# Nanobody recognition of a helix and strand on S-adenosylmethionine decarboxylase

This site on S-adenosylmethionine decarboxylase posed a problem of mixed chemistry. Aliphatic side chains, which favor burial, lay among charges and backbone polar groups, which are costly to take out of water without a partner. A nanobody had to accommodate both on a surface formed by a helix, a strand and nearby loops. All structures and outcomes described here were predicted by computation, and none was measured.

Target sequence: MIYHKHLLVNAKVNNPINTEESGIEFLKNLVNQINMKIIKGPFASYVDAPGNRGLTAIVMIETSHIAFHIWDELDPALIQFDLYTCGQLDLDAVLKTFGSQFDIKEIDWVLFDRESGFVVEAQSS

Starting nanobody, numbered sequentially along the chain: QVQLVESGGGLVQAGGSLRLSCAASGFIFSKGFLRWYRQAPGKEREWVAAIFVGDGSAYYADSVKGRFTISRDNAKNTVYLQMNSLKPEDTAVYYCNVLQIYRGEKSKNYWGQGTQVTVSA

Predicted structure:
Amino acid sequence: MIYHKHLLVNAKVNNPINTEESGIEFLKNLVNQINMKIIKGPFASYVDAPGNRGLTAIVMIETSHIAFHIWDELDPALIQFDLYTCGQLDLDAVLKTFGSQFDIKEIDWVLFDRESGFVVEAQSS
Amino acid sequence: QVQLVESGGGLVQAGGSLRLSCAASGFIFSKGFLRWYRQAPGKEREWVAAIFVGDGSAYYADSVKGRFTISRDNAKNTVYLQMNSLKPEDTAVYYCNVLQIYRGEKSKNYWGQGTQVTVSA
Repeated sequence: MIYHKHLLVNAKVNNPINTEESGIEFLKNLVNQINMKIIKGPFASYVDAPGNRGLTAIVMIETSHIAFHIWDELDPALIQFDLYTCGQLDLDAVLKTFGSQFDIKEIDWVLFDRESGFVVEAQSS
Repeated sequence: QVQLVESGGGLVQAGGSLRLSCAASGFIFSKGFLRWYRQAPGKEREWVAAIFVGDGSAYYADSVKGRFTISRDNAKNTVYLQMNSLKPEDTAVYYCNVLQIYRGEKSKNYWGQGTQVTVSA
């Protein structure tokens, strides 16, 4: 069966990732925890420009992609995360990986089924 | 509504042990994080340990690894922090915290009242 899952996560955290190596390591660990396979990357870039400091990281997986952005000039820092997959998604493993990596102050997420539009399959609120 | 009650704090000599308890209600123990934080006077609250209550995976701050153990008892709806080889720098108010991330409401941090741990030299 081919799925069309799109997970979006908005999180505010006290201990952001701020090095390219750590962003790459996070994505490698996440892909392993959700039993997916990396095809390209991960790749990461840190922008050290006042007012826009932050990390972007992305990986191509066999079933599509994962990306995130962290703005660490905010207190708490803001994470925007997206994961698209045409395979099954272990949502609990994704959220567990976030909770184990980050000191989360706030988190919101929505999981879409995108086969026939934008249908909310599950959400935090 | 999530409600958290810590107990088990007290005065102990350096090298001693204490076990803190956090009784939780209004929390679904099958999915979520229960965490321990501590705050010493004049310092910021710091994370100590966490447990993912779905599978019991435990995580620790470097300063307590090998000395502290977080565990749970689902039948009693309770999580524990076993603190061994205590040091004077472990002196703090210890707070139990729940992070709800699997409900139909915005995620929230819920905090207990705290329990004092004092480690004498």

In the starting model, binder Lys31 paired with Asp92 of the target helix. Binder Phe33, Phe52, Asp55 and Ser57 surrounded target Lys96, and binder Tyr59 rested on target Ser100. Binder Arg35 and Tyr37 held Asp103 in the following target loop, while Leu99 and Ile101 of CDR3 covered a hydrophobic patch of target Leu95, Ile104 and Ile107.

Each step mutated the parent sequence, meaning the best nanobody up to that point, and was compared with it.

## The hydrophobic patch and its polar border

Step 1, Leu99→Val in CDR3, reduced predicted binding. The leucine had lain against target Ile104, whereas the valine variant could not be placed reliably on the target. Valine is shorter and branches nearer the backbone, so it may have failed to reach the patch. Leucine was retained.

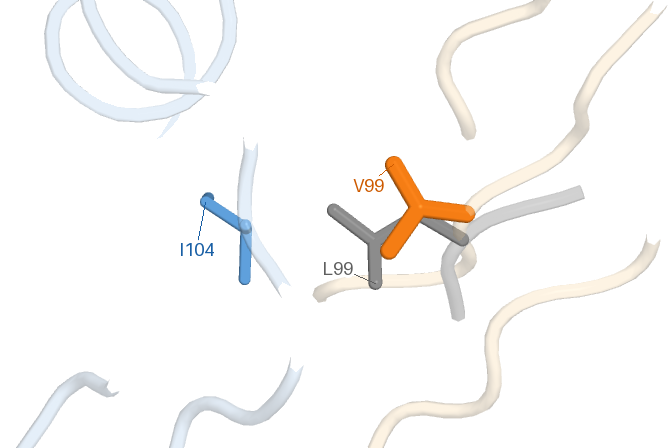
Leu99→Val beside target Ile104, with the old side chain in gray, the new one in orange and the target in blue. Each close-up shows one of several predicted models, with close polar atoms joined by dashes; the text follows the consensus of the predictions, so the two can differ.

Step 2 combined Arg35→Gln in CDR1 with Tyr59→Asn in CDR2 and scored far below the parent sequence. Arg35 had formed a salt bridge with target Asp103 and a hydrogen bond to the backbone of target Ile104, and Tyr59 had covered target Ser100. The variant lacked both the charge and the ring and gave no dependable model of the complex. The two losses could not be separated, and neither mutation was kept.

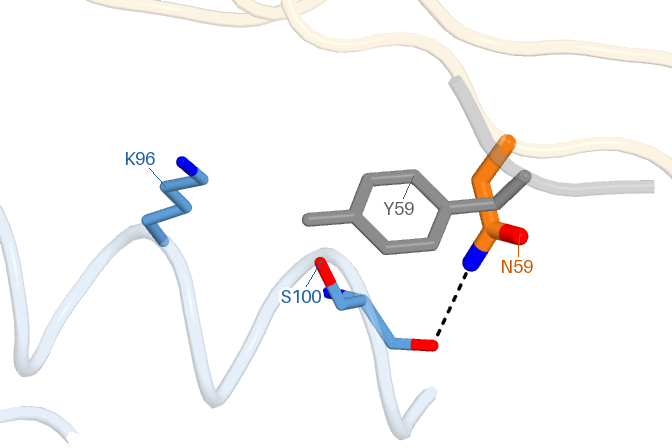
Tyr59→Asn with target Lys96 and Ser100.

In step 3, Asp55→Glu in CDR2 and Lys106→Asp in CDR3 had a negative predicted effect and were discarded. Asp55 had paired with target Lys96, while Lys106 had no lasting partner. Glutamate keeps the charge but carries it one methylene farther out, which might have strained the pairing. The variant's placement was too uncertain to confirm this.

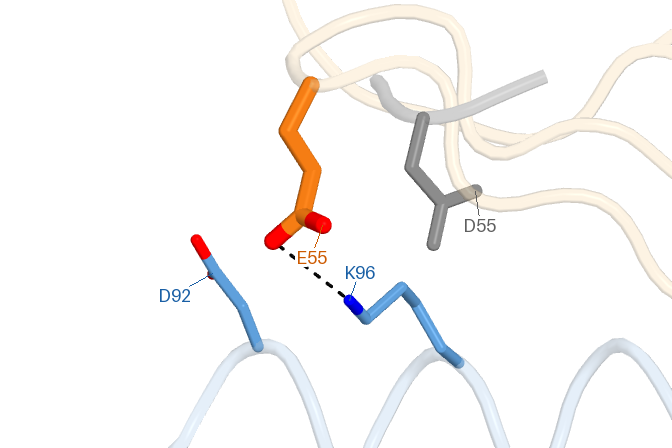
Asp55→Glu with target Asp92 and Lys96.

Step 4 introduced Lys31→Leu in CDR1 and Ile101→Phe in CDR3, and predicted binding was greatly improved. Position 31 gave up its salt bridge but still lay against target Asp92, and now reached target Leu95. Phe101 kept the contacts with target Leu95 and Ile107 and added Ile104, although the backbone hydrogen bond to target Trp109 disappeared. Fuller burial of the aliphatic patch probably outweighed the lost polar bonds, but neither mutation could be credited alone. Both entered the parent sequence.

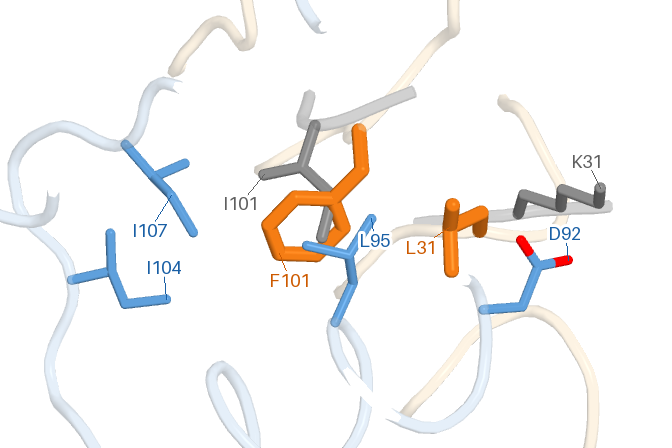
Ile101→Phe and Lys31→Leu with target Asp92, Leu95, Ile104 and Ile107.

## The face of the helix

Ser57→Tyr in CDR2, step 5, was predicted to impair binding. The serine hydroxyl had made a hydrogen bond with target Lys96, which tyrosine only grazed. The much longer side chain apparently put its hydroxyl out of position without offering useful packing in return, and serine stayed.

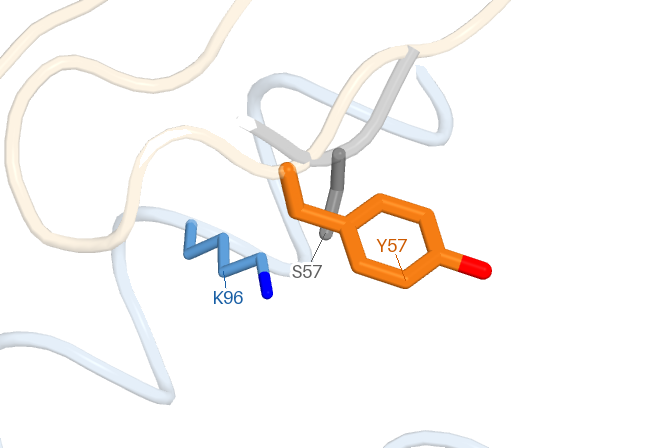
Ser57→Tyr beside target Lys96.

Step 6 paired the reversion Leu31→Lys with Asp55→Glu, and the predicted effect was strongly negative. In the parent sequence, Leu31 had touched target Asp92 and Leu95, and Asp55 had paired with target Lys96. No trustworthy arrangement emerged for the variant, which was dropped. Disturbing two neighboring holds on the helix may have been the cause, though their shares were unknown.

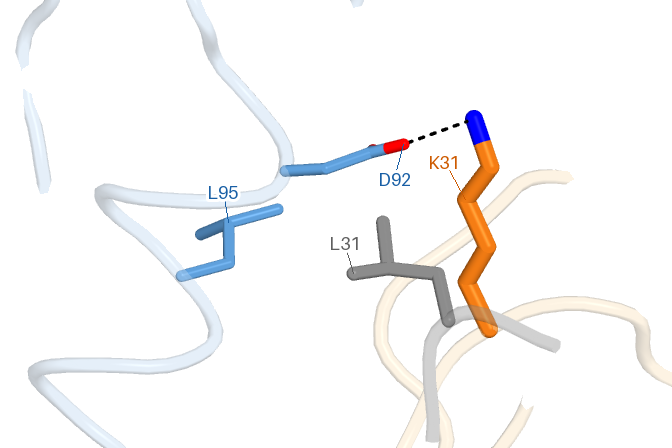
Leu31→Lys with target Asp92 and Leu95.

## CDR3 and the target's C-terminal end

With Tyr102→Pro in CDR3, step 7 scored above the parent sequence. Tyrosine had merely brushed target Gln123 and Ser124, and proline made equally faint contact with target Trp109 and Ser124. Elsewhere, binder Ser57 lost its hydrogen bond to target Lys96. These contacts did not explain the gain. Proline restricts backbone rotation and may have steadied the loop next to binder Phe101. It was carried forward.

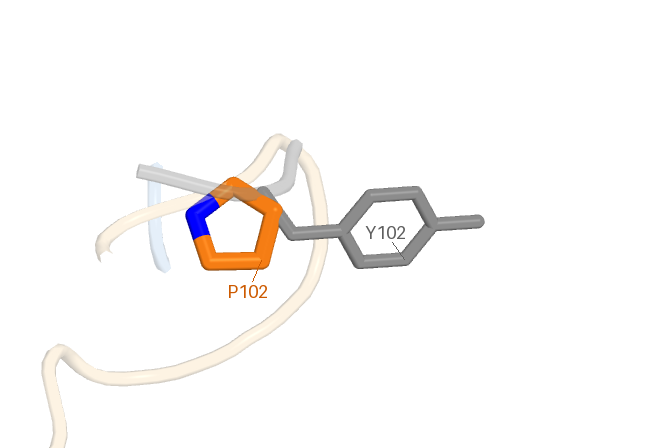
Tyr102→Pro, with no target residue near enough to be drawn.

Step 8, Leu31→Tyr in CDR1 with Glu105→His in CDR3, reduced predicted binding. Tyrosine preserved the packing on target Asp92 and Leu95 and added a hydrogen bond to Asp92. Position 105 kept its main-chain hydrogen bond to target Ser124, an interaction that needs no particular side chain. Binder Gly104 also bonded to that serine's backbone, and binder Tyr59 reached target Lys96.

However, binder Arg103 lost the salt bridge that it made with target Asp92 in the parent sequence. Tyrosine may have competed for the carboxylate, although the contacts gave no clear account of the decline. Both mutations were set aside.

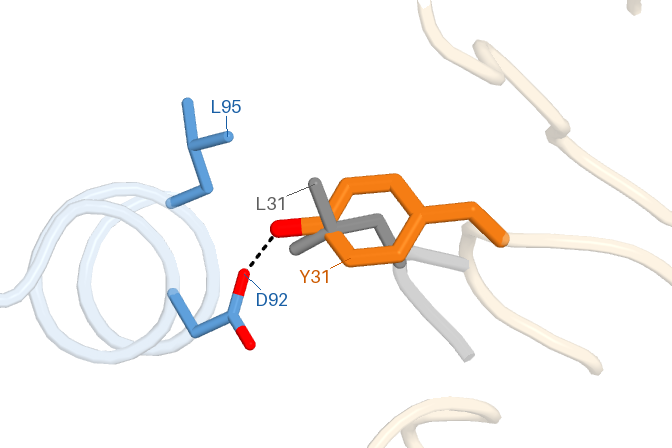
Leu31→Tyr with target Asp92 and Leu95.

## CDR1 across the helix and loop

In step 9, Phe33→Val in CDR1 and Ser107→Asn in CDR3 were predicted to impair binding severely. Phe33 had lain across target Lys96 and Gly99, whereas valine made no stable contact. Asn107, like serine, touched target Ile107 and bonded to its backbone. Binder Leu31 also left target Leu95, binder Arg35 lost its salt bridge to target Asp103, and binder Asn109 lost its bond to the backbone of target Lys105.

Glycine leaves an open stretch of helix that a flat ring can cover, so the loss of Phe33 was the likelier cause, though it was not tested alone. The parent sequence stood.

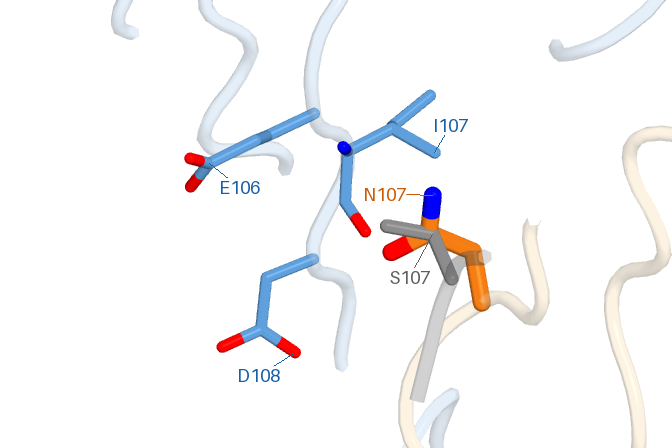
Ser107→Asn with target Glu106, Ile107 and Asp108.

Step 10 made two CDR1 mutations, Leu31→Asn and Arg35→Val, and predicted binding was essentially unchanged. Asn31 replaced packing on target Asp92 and Leu95 with a hydrogen bond to Asp92. Val35 kept none of arginine's bonds to target Asp103 and Ile104, and binder Ser107 and Asn109 lost their holds on the target strand.

New packing appeared between binder Phe33 and target Ser100, binder Trp47 and target Asp103, and binder Phe101 and target Ile104. These rings may have made up the difference, and Arg35 was evidently dispensable in this setting. Neither mutation was adopted.

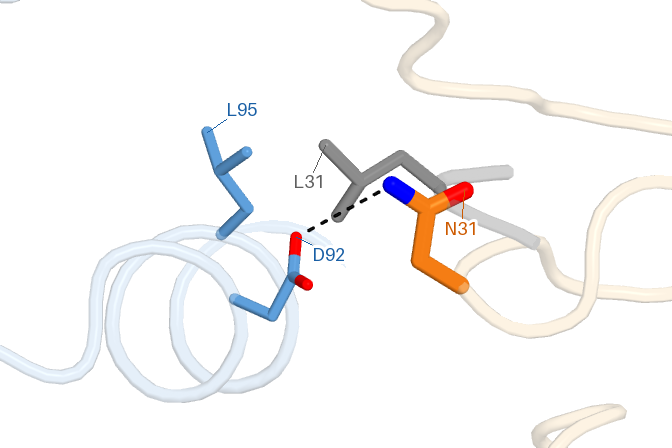
Leu31→Asn with target Asp92 and Leu95.

## CDR3 over the isoleucines

Gly32→Ser in CDR1 and Leu99→Phe in CDR3, step 11, had a positive predicted effect. Position 32 had no persistent target contact before or after. Leu99 had reached only target Ile104, but phenylalanine spanned Ile104 and Ile107. Binder Phe33 and Phe101 gained packing on target Ser100 and Ile104, respectively, and binder Ser57 recovered its bond to target Lys96. In exchange, binder Leu31 left target Leu95, and binder Gly104 and Ser107 lost bonds to the target backbone at Gln123 and Ile107.

Wider coverage of the patch was a plausible explanation, although Ser32 could have contributed by shaping CDR1. Both mutations joined the parent sequence.

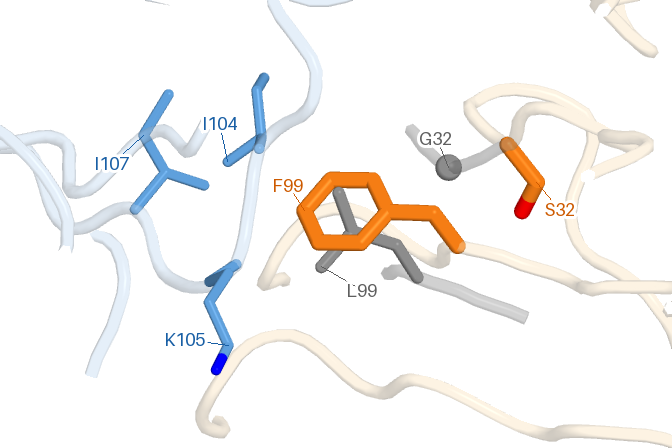
Leu99→Phe and Gly32→Ser with target Ile104, Lys105 and Ile107.

Step 12, Phe99→Tyr, scored far below that parent sequence. Tyrosine still touched target Ile104 but no longer Ile107. Its binder neighbors were affected too, as Phe101 lost both isoleucines and Pro102 lost Ile107. New contacts from binder Arg103 to target Leu91 and from binder Gly104 to target Gln123 did not compensate. The only chemical difference was a hydroxyl, which was probably too polar or too bulky for this closely packed region. Phenylalanine remained.

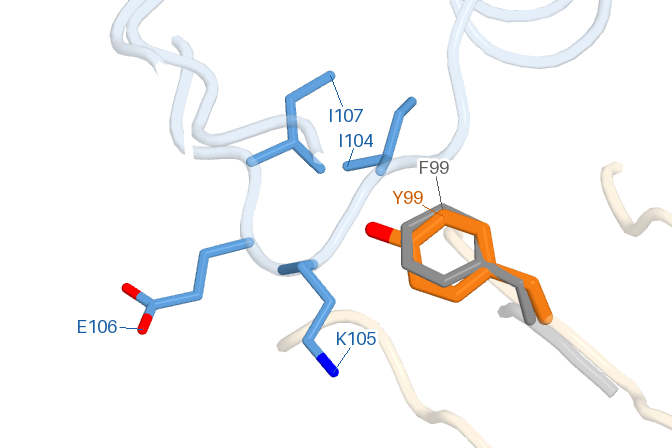
Phe99→Tyr with target Ile104, Lys105, Glu106 and Ile107.

## The ends of the helix

After Arg103→Gln in CDR3, step 13, predicted binding was about the same. Arginine's salt bridge with target Asp92 was lost, and glutamine only skimmed target Ser124. Ion pairs near solvent often yield little net benefit because water serves both partners well, and this one seemed to be such a case. The parent sequence kept arginine.

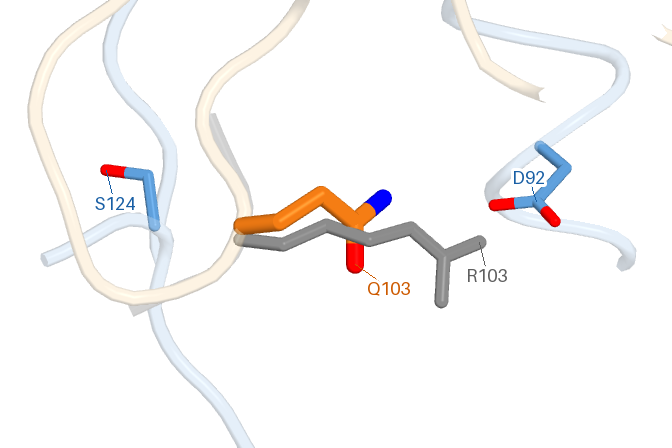
Arg103→Gln with target Asp92 and Ser124.

Step 14, Tyr59→Asp in CDR2, was predicted to impair binding and was not retained. The ring had rested on target Ser100, while aspartate found no regular partner. Farther away, binder Phe99 lost target Ile107 and binder Phe101 lost both isoleucines, even as binder Arg103, Gly104 and Ser107 gained contacts with target Leu91, Gln123 and Ile107, respectively. Tyr59 may therefore have helped set the angle at which CDR3 met the patch.

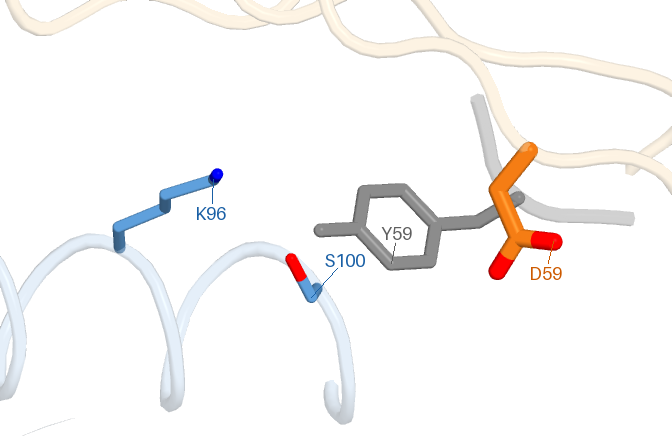
Tyr59→Asp with target Lys96 and Ser100.

## Position 99 and the target strand

Step 15 combined Asp55→Glu with the reversion Phe99→Leu, and the predicted effect was negative. Glu55 maintained the salt bridge with target Lys96, although binder Ser57 lost its bond to that lysine. Leu99 reached target Ile104 but not Ile107, and binder Pro102 came away from target Ile107 and Ser124. Binder Leu31 and Gly104 regained target Leu95 and Gln123, and binder Lys106 paired with target Asp108, without making up the deficit. Thinner coverage of the patch was a reasonable explanation, but glutamate could have shared the responsibility. Both were discarded.

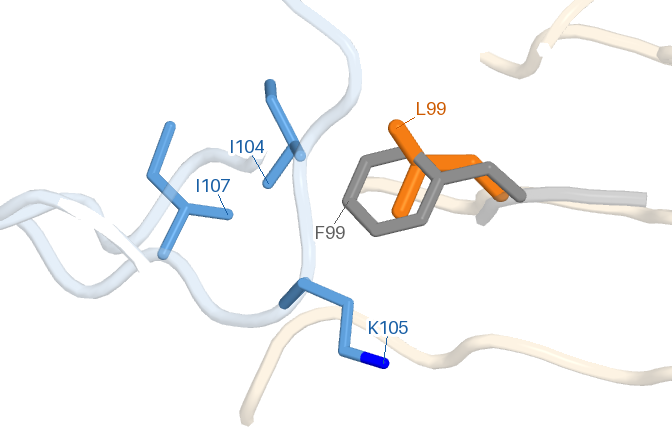
Phe99→Leu with target Ile104, Lys105 and Ile107.

In step 16, the CDR3 mutations Phe99→Ala and Lys106→Asp sharply reduced predicted binding. Phe99 had bridged target Ile104 and Ile107, while Lys106 had made only glancing contact with target Ser125. The variant could not be positioned with confidence. A methyl group would be expected to leave much of the patch uncovered, though the charge reversal may also have mattered. Neither mutation was kept.

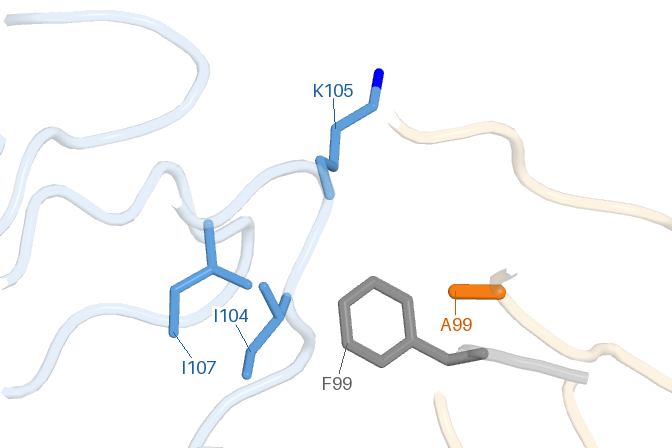
Phe99→Ala laid onto the pose of the parent sequence, with target Ile104, Lys105 and Ile107.

## The interface as a whole

The best design came from step 11 and carried Lys31→Leu, Gly32→Ser, Leu99→Phe, Ile101→Phe and Tyr102→Pro. It scored far above the starting nanobody, and its interface was predicted with confidence.

Final sequence: QVQLVESGGGLVQAGGSLRLSCAASGFIFSLSFLRWYRQAPGKEREWVAAIFVGDGSAYYADSVKGRFTISRDNAKNTVYLQMNSLKPEDTAVYYCNVFQFPRGEKSKNYWGQGTQVTVSA

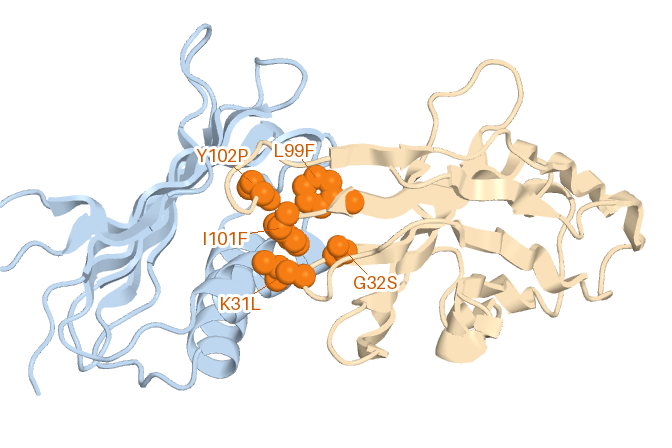
The whole final complex, with the target in pale blue, the binder in pale orange and the side chains that differ from the start as orange spheres.

The predictions favored large nonpolar side chains over target Leu95, Ile104 and Ile107, supplied by phenylalanines at binder positions 99 and 101 and followed by proline at 102. Along the helix, they favored keeping the rings of binder Phe33 and Tyr59, with Asp55 and the small Ser57 beside target Lys96. Leucine was the preferred residue at binder position 31, although that position was never varied alone. Binder Tyr37 and Phe52 also contacted the target but were not tested.

Some salt bridges appeared less important, since that of binder Arg103 could be removed at little predicted cost, as could that of Arg35 in one combination. The predictions disfavored a smaller side chain or an added hydroxyl at binder position 99, a bulky ring at 57, and variants lacking the ring at 33 or 59. New polar bonds elsewhere did not restore predicted binding when packing on the target's isoleucines was lost at binder positions 99 and 101.